The site on this peptidyl-prolyl cis-trans isomerase from Marinilabiales poses a mixed chemical problem. Aliphatic and aromatic side chains lie beside charged groups and exposed backbone, so a binder has to cover greasy surface while compensating the polar atoms it takes out of water. The binder here is a three-helix miniprotein of 71 residues. All structures and changes in binding are computed predictions, and none has been checked by experiment.

Target sequence: MKKPNFRNKNEEEIKAYIAKNKLDAQRSDTGLYYLICKQGEGAKPTCDSNITISYIGYLTNGTIFDKSESLEINLSVVIEGWKEGIQHFKEGGEGILLIPAHLAYGNTDYGSIPGGSVLIFDILLTKVF

Starting binder: SLQNELIAESKELIKIIRYYRNKGDIENWNKYRKIQRKIFQVLEKLKKKAKGKDKEELEEIMEEIVEVIRP

Here is the predicted structure of the unmutated complex.
Amino acid sequence: MKKPNFRNKNEEEIKAYIAKNKLDAQRSDTGLYYLICKQGEGAKPTCDSNITISYIGYLTNGTIFDKSESLEINLSVVIEGWKEGIQHFKEGGEGILLIPAHLAYGNTDYGSIPGGSVLIFDILLTKVF
Amino acid sequence: SLQNELIAESKELIKIIRYYRNKGDIENWNKYRKIQRKIFQVLEKLKKKAKGKDKEELEEIMEEIVEVIRP
């Protein structure tokens, strides 16, 4: 199967990014990497929670592709890496998600984001409803 | 009808969102995604009450909306 080649490339890209930036990130069984800088003390979201989140999304080269100071959204309609990753946090938590393409926009170009891109998000989970 | 008006507006917004996404214009991409997300919330409420063709129309447009509003 050809899928492991893109996942292996993304895995190596994430590991290299983590090493270069000296991040103490954890890896899940799906291939998601995450770092909890501050856990927070409030409610923990579920896979269909409404949340408010602040974020900056960028590529491994530092190019910013998305950001919001205050996004209100339901976890059922976000990329899989967000759905899984944000559930590691409680309200008030902040950290970093490092998301391989198969948990993000996948193998096909998504506007200006090349297919197969690793996505990195700095996040602040401000509210869980 | 409110449903027809919101579907028509959503179709136009999807085009606008894709335009700014393709340009890499983060500010306008987020501006129009924010508007589309508000309409999506209203469409969700309409879907809960809808039946038959109306429900199918809502499901169809909402799937396309999710593709453009998701982070």

Initially, the binder's second helix runs past target I64, F65, D66, K67, L71 and V77. Its first and third helices reach target Y110, and its C-terminal tail settles among target I73, V78, I79 and W82. Each variant is made from, and compared with, the best design so far, which I call the template.

Mutating R to V at position 70, in the binder's tail, is predicted to impair binding. The arginine rests against target I79, and its backbone hydrogen-bonds to target Y105. The variant cannot be placed reliably, but a short, branched side chain may lack the necessary reach.

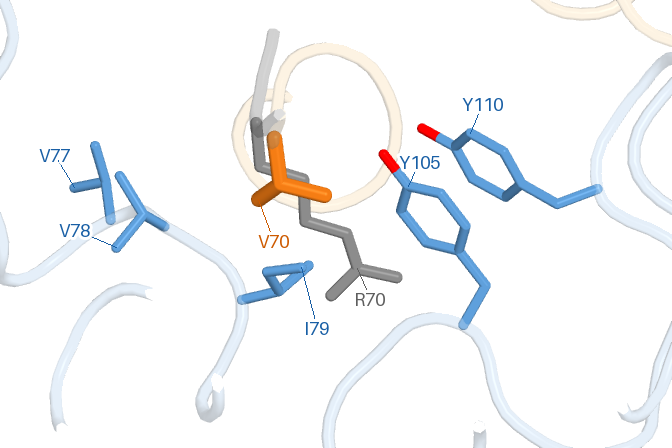
R to V at position 70, with the old side chain gray, the new one orange, and target V77, V78, I79, Y105 and Y110 blue. Dashes in these pictures mark polar contacts in a single prediction; the text counts only contacts that most of the models share.

With R to F at position 33, in the second helix, predicted affinity falls. The arginine forms a salt bridge with target D66, which phenylalanine cannot do. That loss is the likely cause, although no dependable model of the new complex emerges.

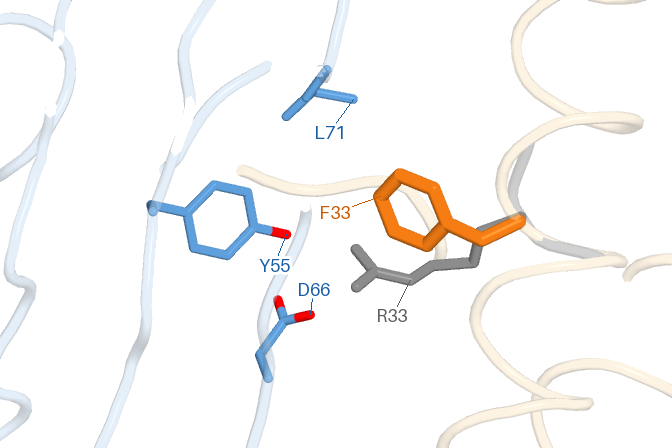
R to F at position 33, overlaid on the template's pose, with target Y55, D66 and L71.

Changing R to P at position 21 is expected to reduce affinity. This first-helix arginine hydrogen-bonds to target Y110 and lies against both Y110 and G111. The variant's placement is uncertain, but proline offers no hydrogen-bond donor and could also distort the helix.

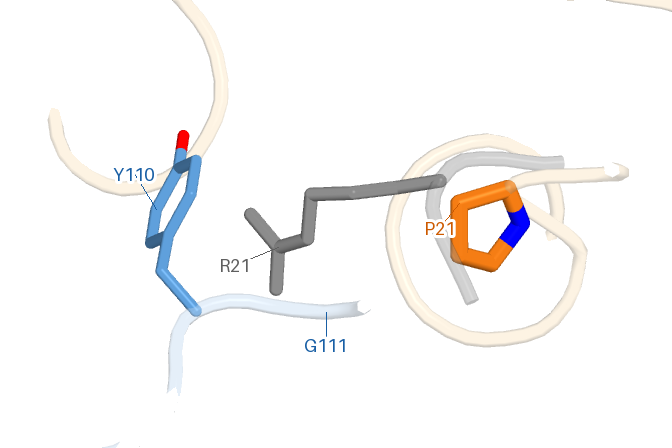
R to P at position 21, overlaid on the template's pose, with target Y110 and G111.

R to H at position 33 is predicted to diminish binding sharply. Histidine is shorter than arginine and mostly neutral, so it is probably a poor partner for target D66. Its own contacts cannot be assigned with confidence.

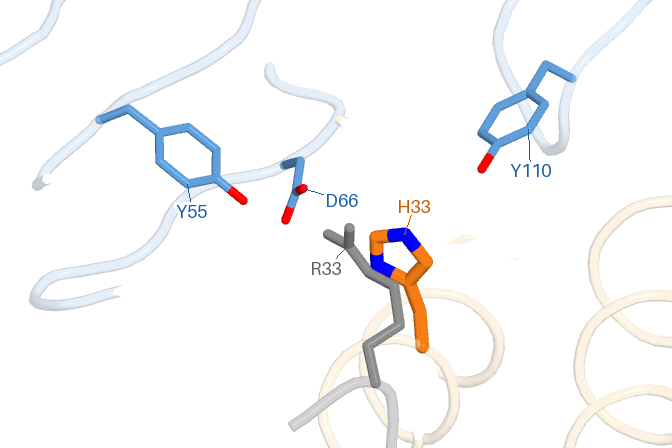
R to H at position 33, with target Y55, D66 and Y110.

With R to K at position 18, in the first helix, predicted affinity rises. Neither residue makes a lasting contact with the target, and the charge is unchanged. Elsewhere, binder R70 gains contact with target V78, but the contacts do not explain how the mutation helps. This variant becomes the template.

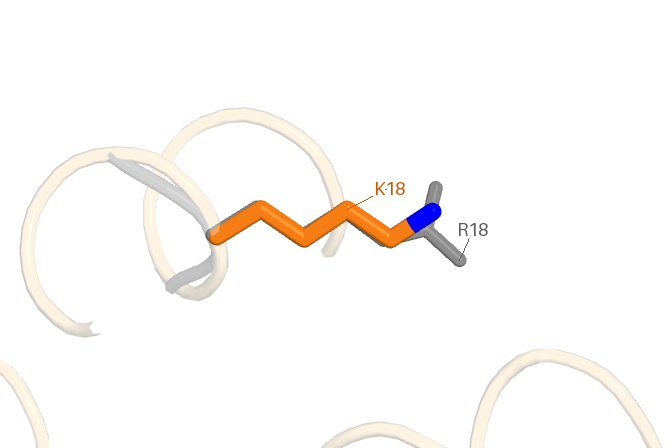
R to K at position 18, with no target residue near enough to draw.

Replacing R with N at position 33 is expected to reduce affinity greatly. No convincing bound arrangement is found. Asparagine can donate hydrogen bonds, so polarity without length or charge seems insufficient opposite target D66.

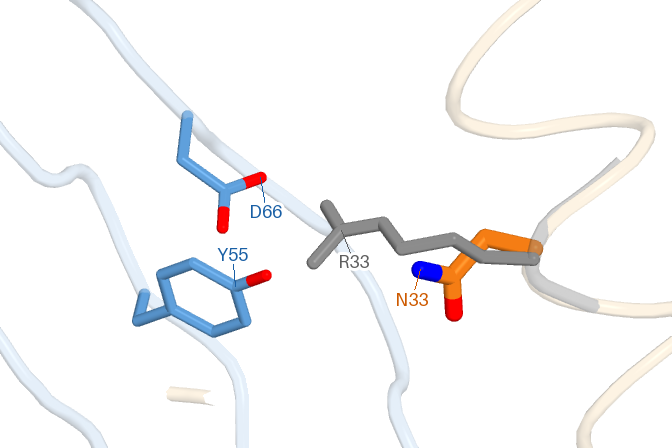
R to N at position 33, superimposed on the template's pose, with target Y55 and D66.

Predicted affinity falls steeply for R to M at position 33. Methionine keeps much of arginine's length and flexibility but cannot form the salt bridge to target D66. The complex is poorly defined, though the result suggests that a long side chain alone is not enough.

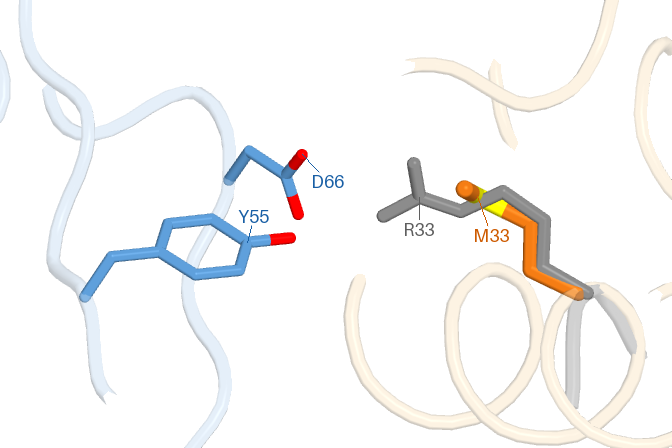
R to M at position 33, superimposed on the template's pose, with target Y55 and D66.

The mutation R to E at position 33 is predicted to impair binding severely. An acid now replaces the partner of target D66, presumably turning attraction into repulsion, although there is no trustworthy geometry to inspect.

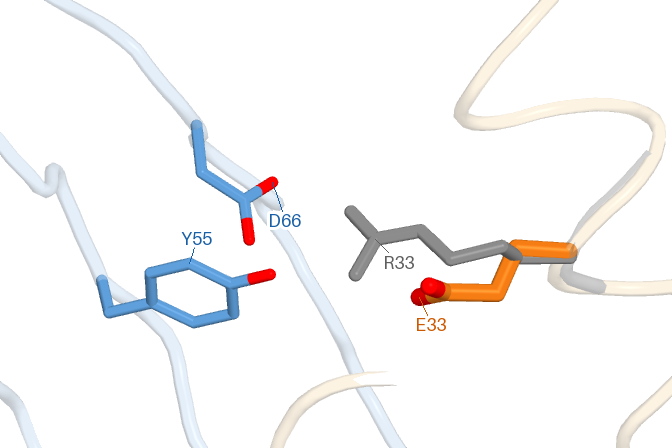
R to E at position 33, laid onto the template's pose, with target Y55 and D66.

I to L at position 69, in the third helix, is predicted to diminish binding greatly. The isoleucine only grazes target I73, and the variant has no well-defined placement, so contacts do not account for so large an effect. Perhaps the side chain's branching matters for positioning the adjacent tail.

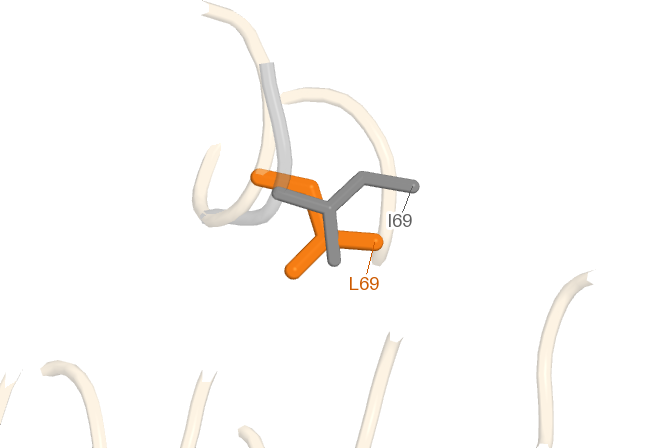
I to L at position 69, with no target residue within drawing range.

For R to W at position 70, predicted affinity falls a long way. In the template, the arginine lies along target V78 and I79 while its backbone bonds to target Y105. The new contacts are uncertain. Since valine is also disfavored, I suspect this spot suits a slender, flexible, charged side chain better than a simply hydrophobic one.

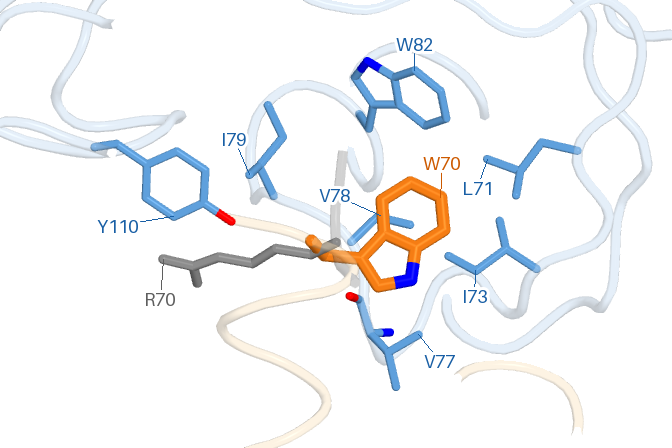
R to W at position 70, laid onto the template's pose, with target residues including V78, I79 and W82.

Exchanging P for I at position 71, the binder's last residue, is expected to reduce affinity substantially. Proline nestles against target I73, V78 and W82, whereas the variant finds no reliable fit. Isoleucine is amply hydrophobic, so the compact shape or backbone restraint of the ring is probably what is missed.

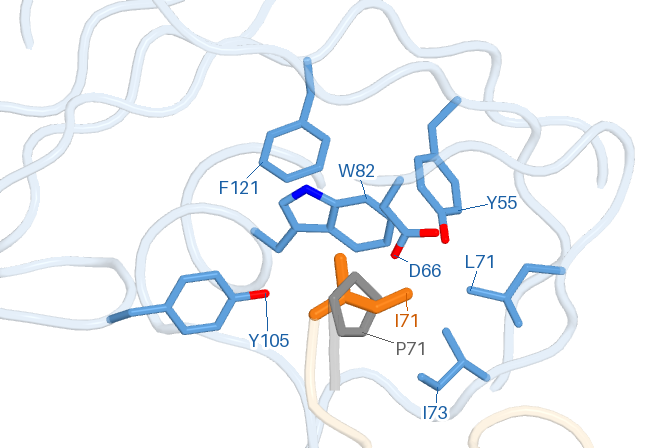
P to I at position 71, with target residues including L71, I73, W82 and Y105.

E to Y at position 67, in the third helix, is predicted to impair binding strongly. The glutamate hydrogen-bonds to target Y110 through its backbone, which tyrosine could do in principle. With the variant's position unresolved, the contacts leave the cause open; added bulk and lost charge are both candidates.

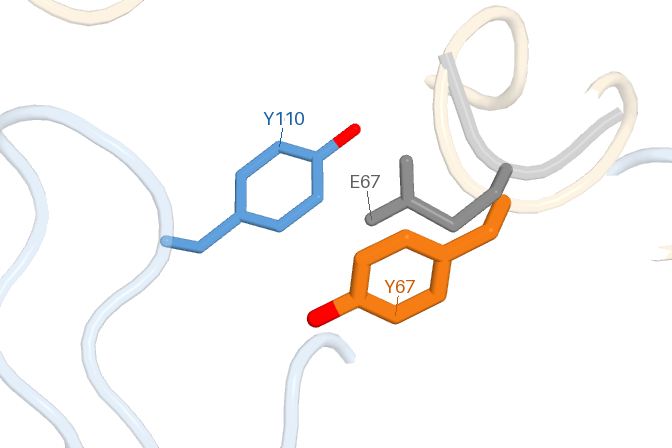
E to Y at position 67, with target Y110.

W to K at position 29, in the second helix, is predicted to boost binding. Tryptophan merely leans on target D66, while lysine forms a salt bridge with it and hydrogen-bonds to the backbone of target F65. Binder N30 also gains a hydrogen bond to D66. An ammonium group plausibly complements this carboxylate better than an indole does, and the mutation joins K18 in the template.

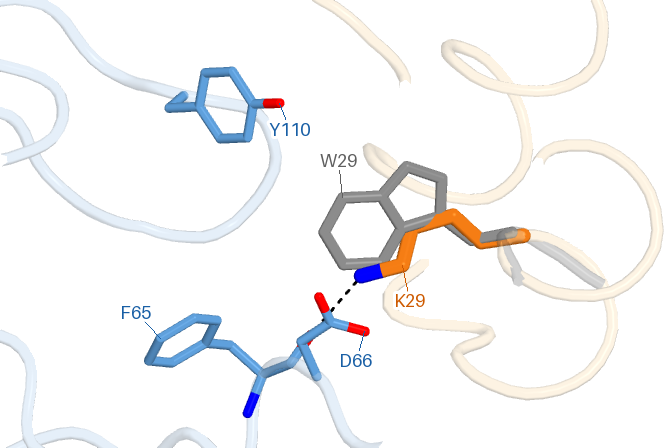
W to K at position 29, with target F65, D66 and Y110.

Changing K to R at position 29 leaves predicted affinity about the same. Arginine keeps the bond to the target F65 backbone but not the salt bridge. The hydrogen bonds from binder N30 to target D66 and binder R70 to target Y105 also disappear, and binder P71 trades target I73 for Y55. These shifts do not readily explain an even result. The template keeps lysine.

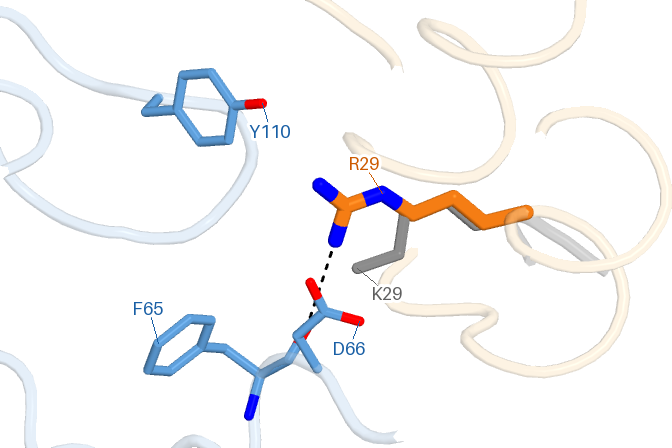
K to R at position 29, with target F65, D66 and Y110.

With V to R at position 68, in the third helix, predicted affinity falls sharply. Valine only brushes target Y110, and the variant cannot be positioned with confidence, so the contacts say little. A long, charged side chain may be hard to accommodate so near the tail.

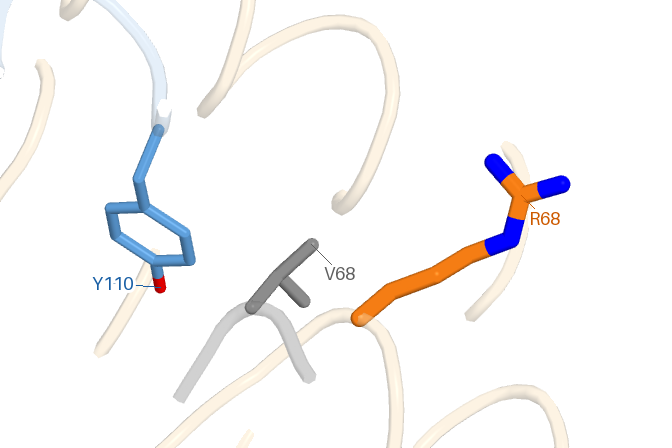
V to R at position 68, overlaid on the template's pose, with target Y110.

N to D at position 22, in the first helix, makes little difference to predicted binding. Both residues just skim target G111, consistent with a peripheral position that tolerates the added charge. The mutation is not kept.

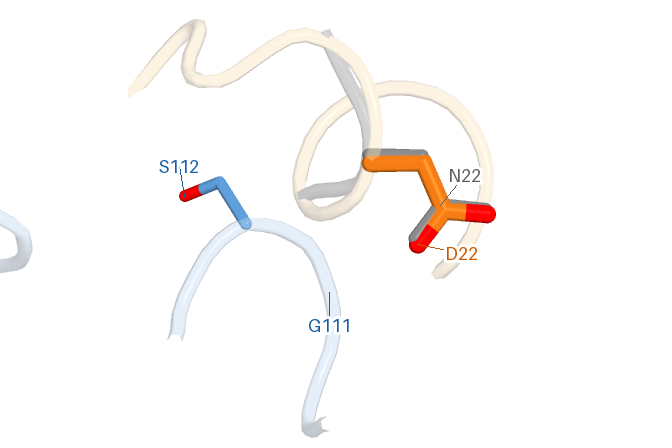
N to D at position 22, with target G111 and S112.

R to E at position 33, now in the template carrying K29, is expected to reduce affinity drastically. This time the model shows the glutamate close to target D66, like charge facing like. Binder K29 loses its bond to the target F65 backbone, and binder N30 loses its bond to D66. Neither the nearby lysine nor a new hydrogen bond from the binder V68 backbone to target Y110 appears to compensate.

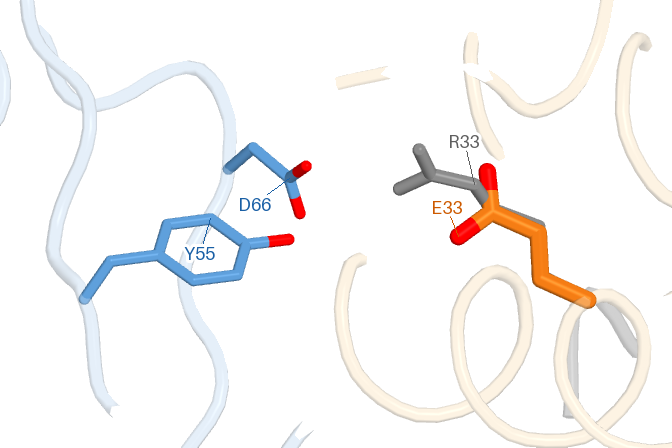
R to E at position 33, with target Y55 and D66.

R to Y at position 37, in the second helix, is expected to enhance affinity. Arginine rests on target L71, whereas tyrosine lies against target I73 and hydrogen-bonds to the backbone of target N74. Binder R33 now touches L71 and bonds to target Y55, although binder K29 gives up its bond to the target F65 backbone. A ring tipped with a hydroxyl seems well suited to a strand offering both nonpolar surface and free backbone groups. The mutation is carried forward.

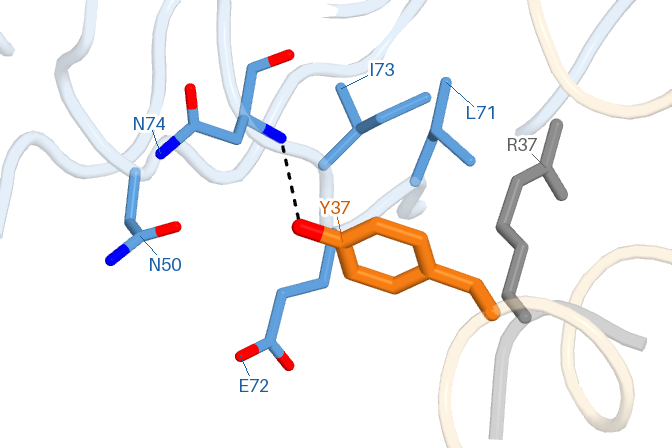
R to Y at position 37, with target N50, L71, E72, I73 and N74.

Predicted affinity is essentially unchanged by E to D at position 67. The backbone hydrogen bond to target Y110 survives, as one would expect of a contact that does not use the side chain. Either acid seems acceptable where tyrosine is not, and the template retains glutamate.

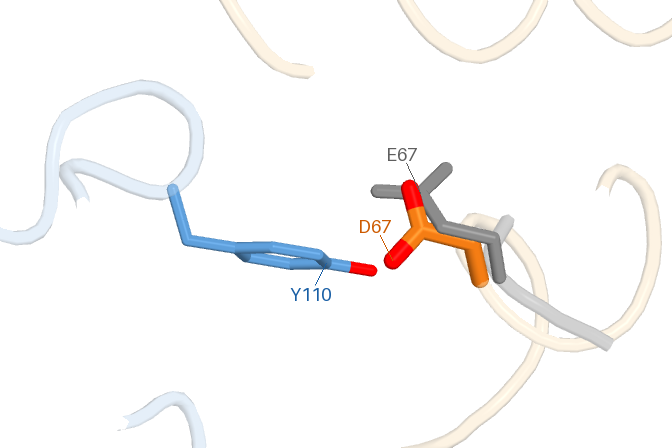
E to D at position 67, with target Y110.

The best design combines R to K at position 18, W to K at position 29 and R to Y at position 37. Its interface is modelled with confidence, and it is predicted to bind far better than the starting binder.

Final binder: SLQNELIAESKELIKIIKYYRNKGDIENKNKYRKIQYKIFQVLEKLKKKAKGKDKEELEEIMEEIVEVIRP

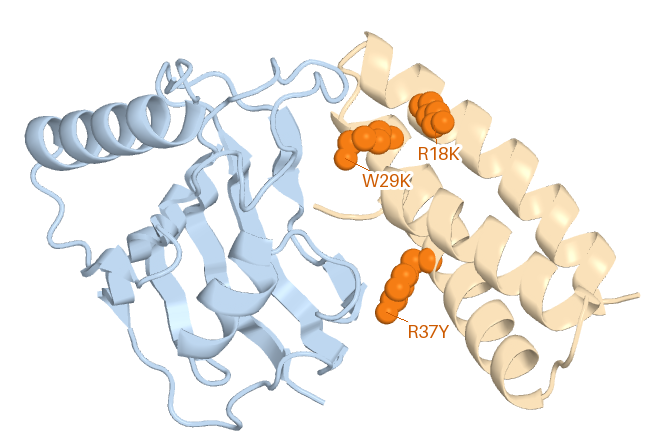
The whole final complex, with the target pale blue, the binder pale orange and the side chains that differ from the start as orange spheres.

The predictions favor a positive, hydrogen-bonding cluster around target D66, built from binder K29, N30 and especially R33. Arginine serves about as well as lysine at binder position 29, but every replacement tried at 33, whether aromatic, polar, aliphatic or acidic, lowers predicted affinity. Along the same helix, binder Y37 supplies a ring for target I73 and a hydrogen bond to the N74 backbone. Binder I26 covers target I64 and F65, and binder F40 and V66 cover target V77, though these positions are untested. Lysine is preferred to arginine at binder position 18 for reasons that remain unclear.

Elsewhere, the models favor binder R21 against target Y110 and G111, an acid at binder position 67, and a tail of R70 and P71 fitted against target V78, I79, W82 and Y105. They argue against proline at binder position 21, negative charge facing target D66, and the bulky replacements tried at binder positions 67, 68 and 70. The binder's C-terminal end calls for particular care, since even isoleucine to leucine there carries a large predicted cost.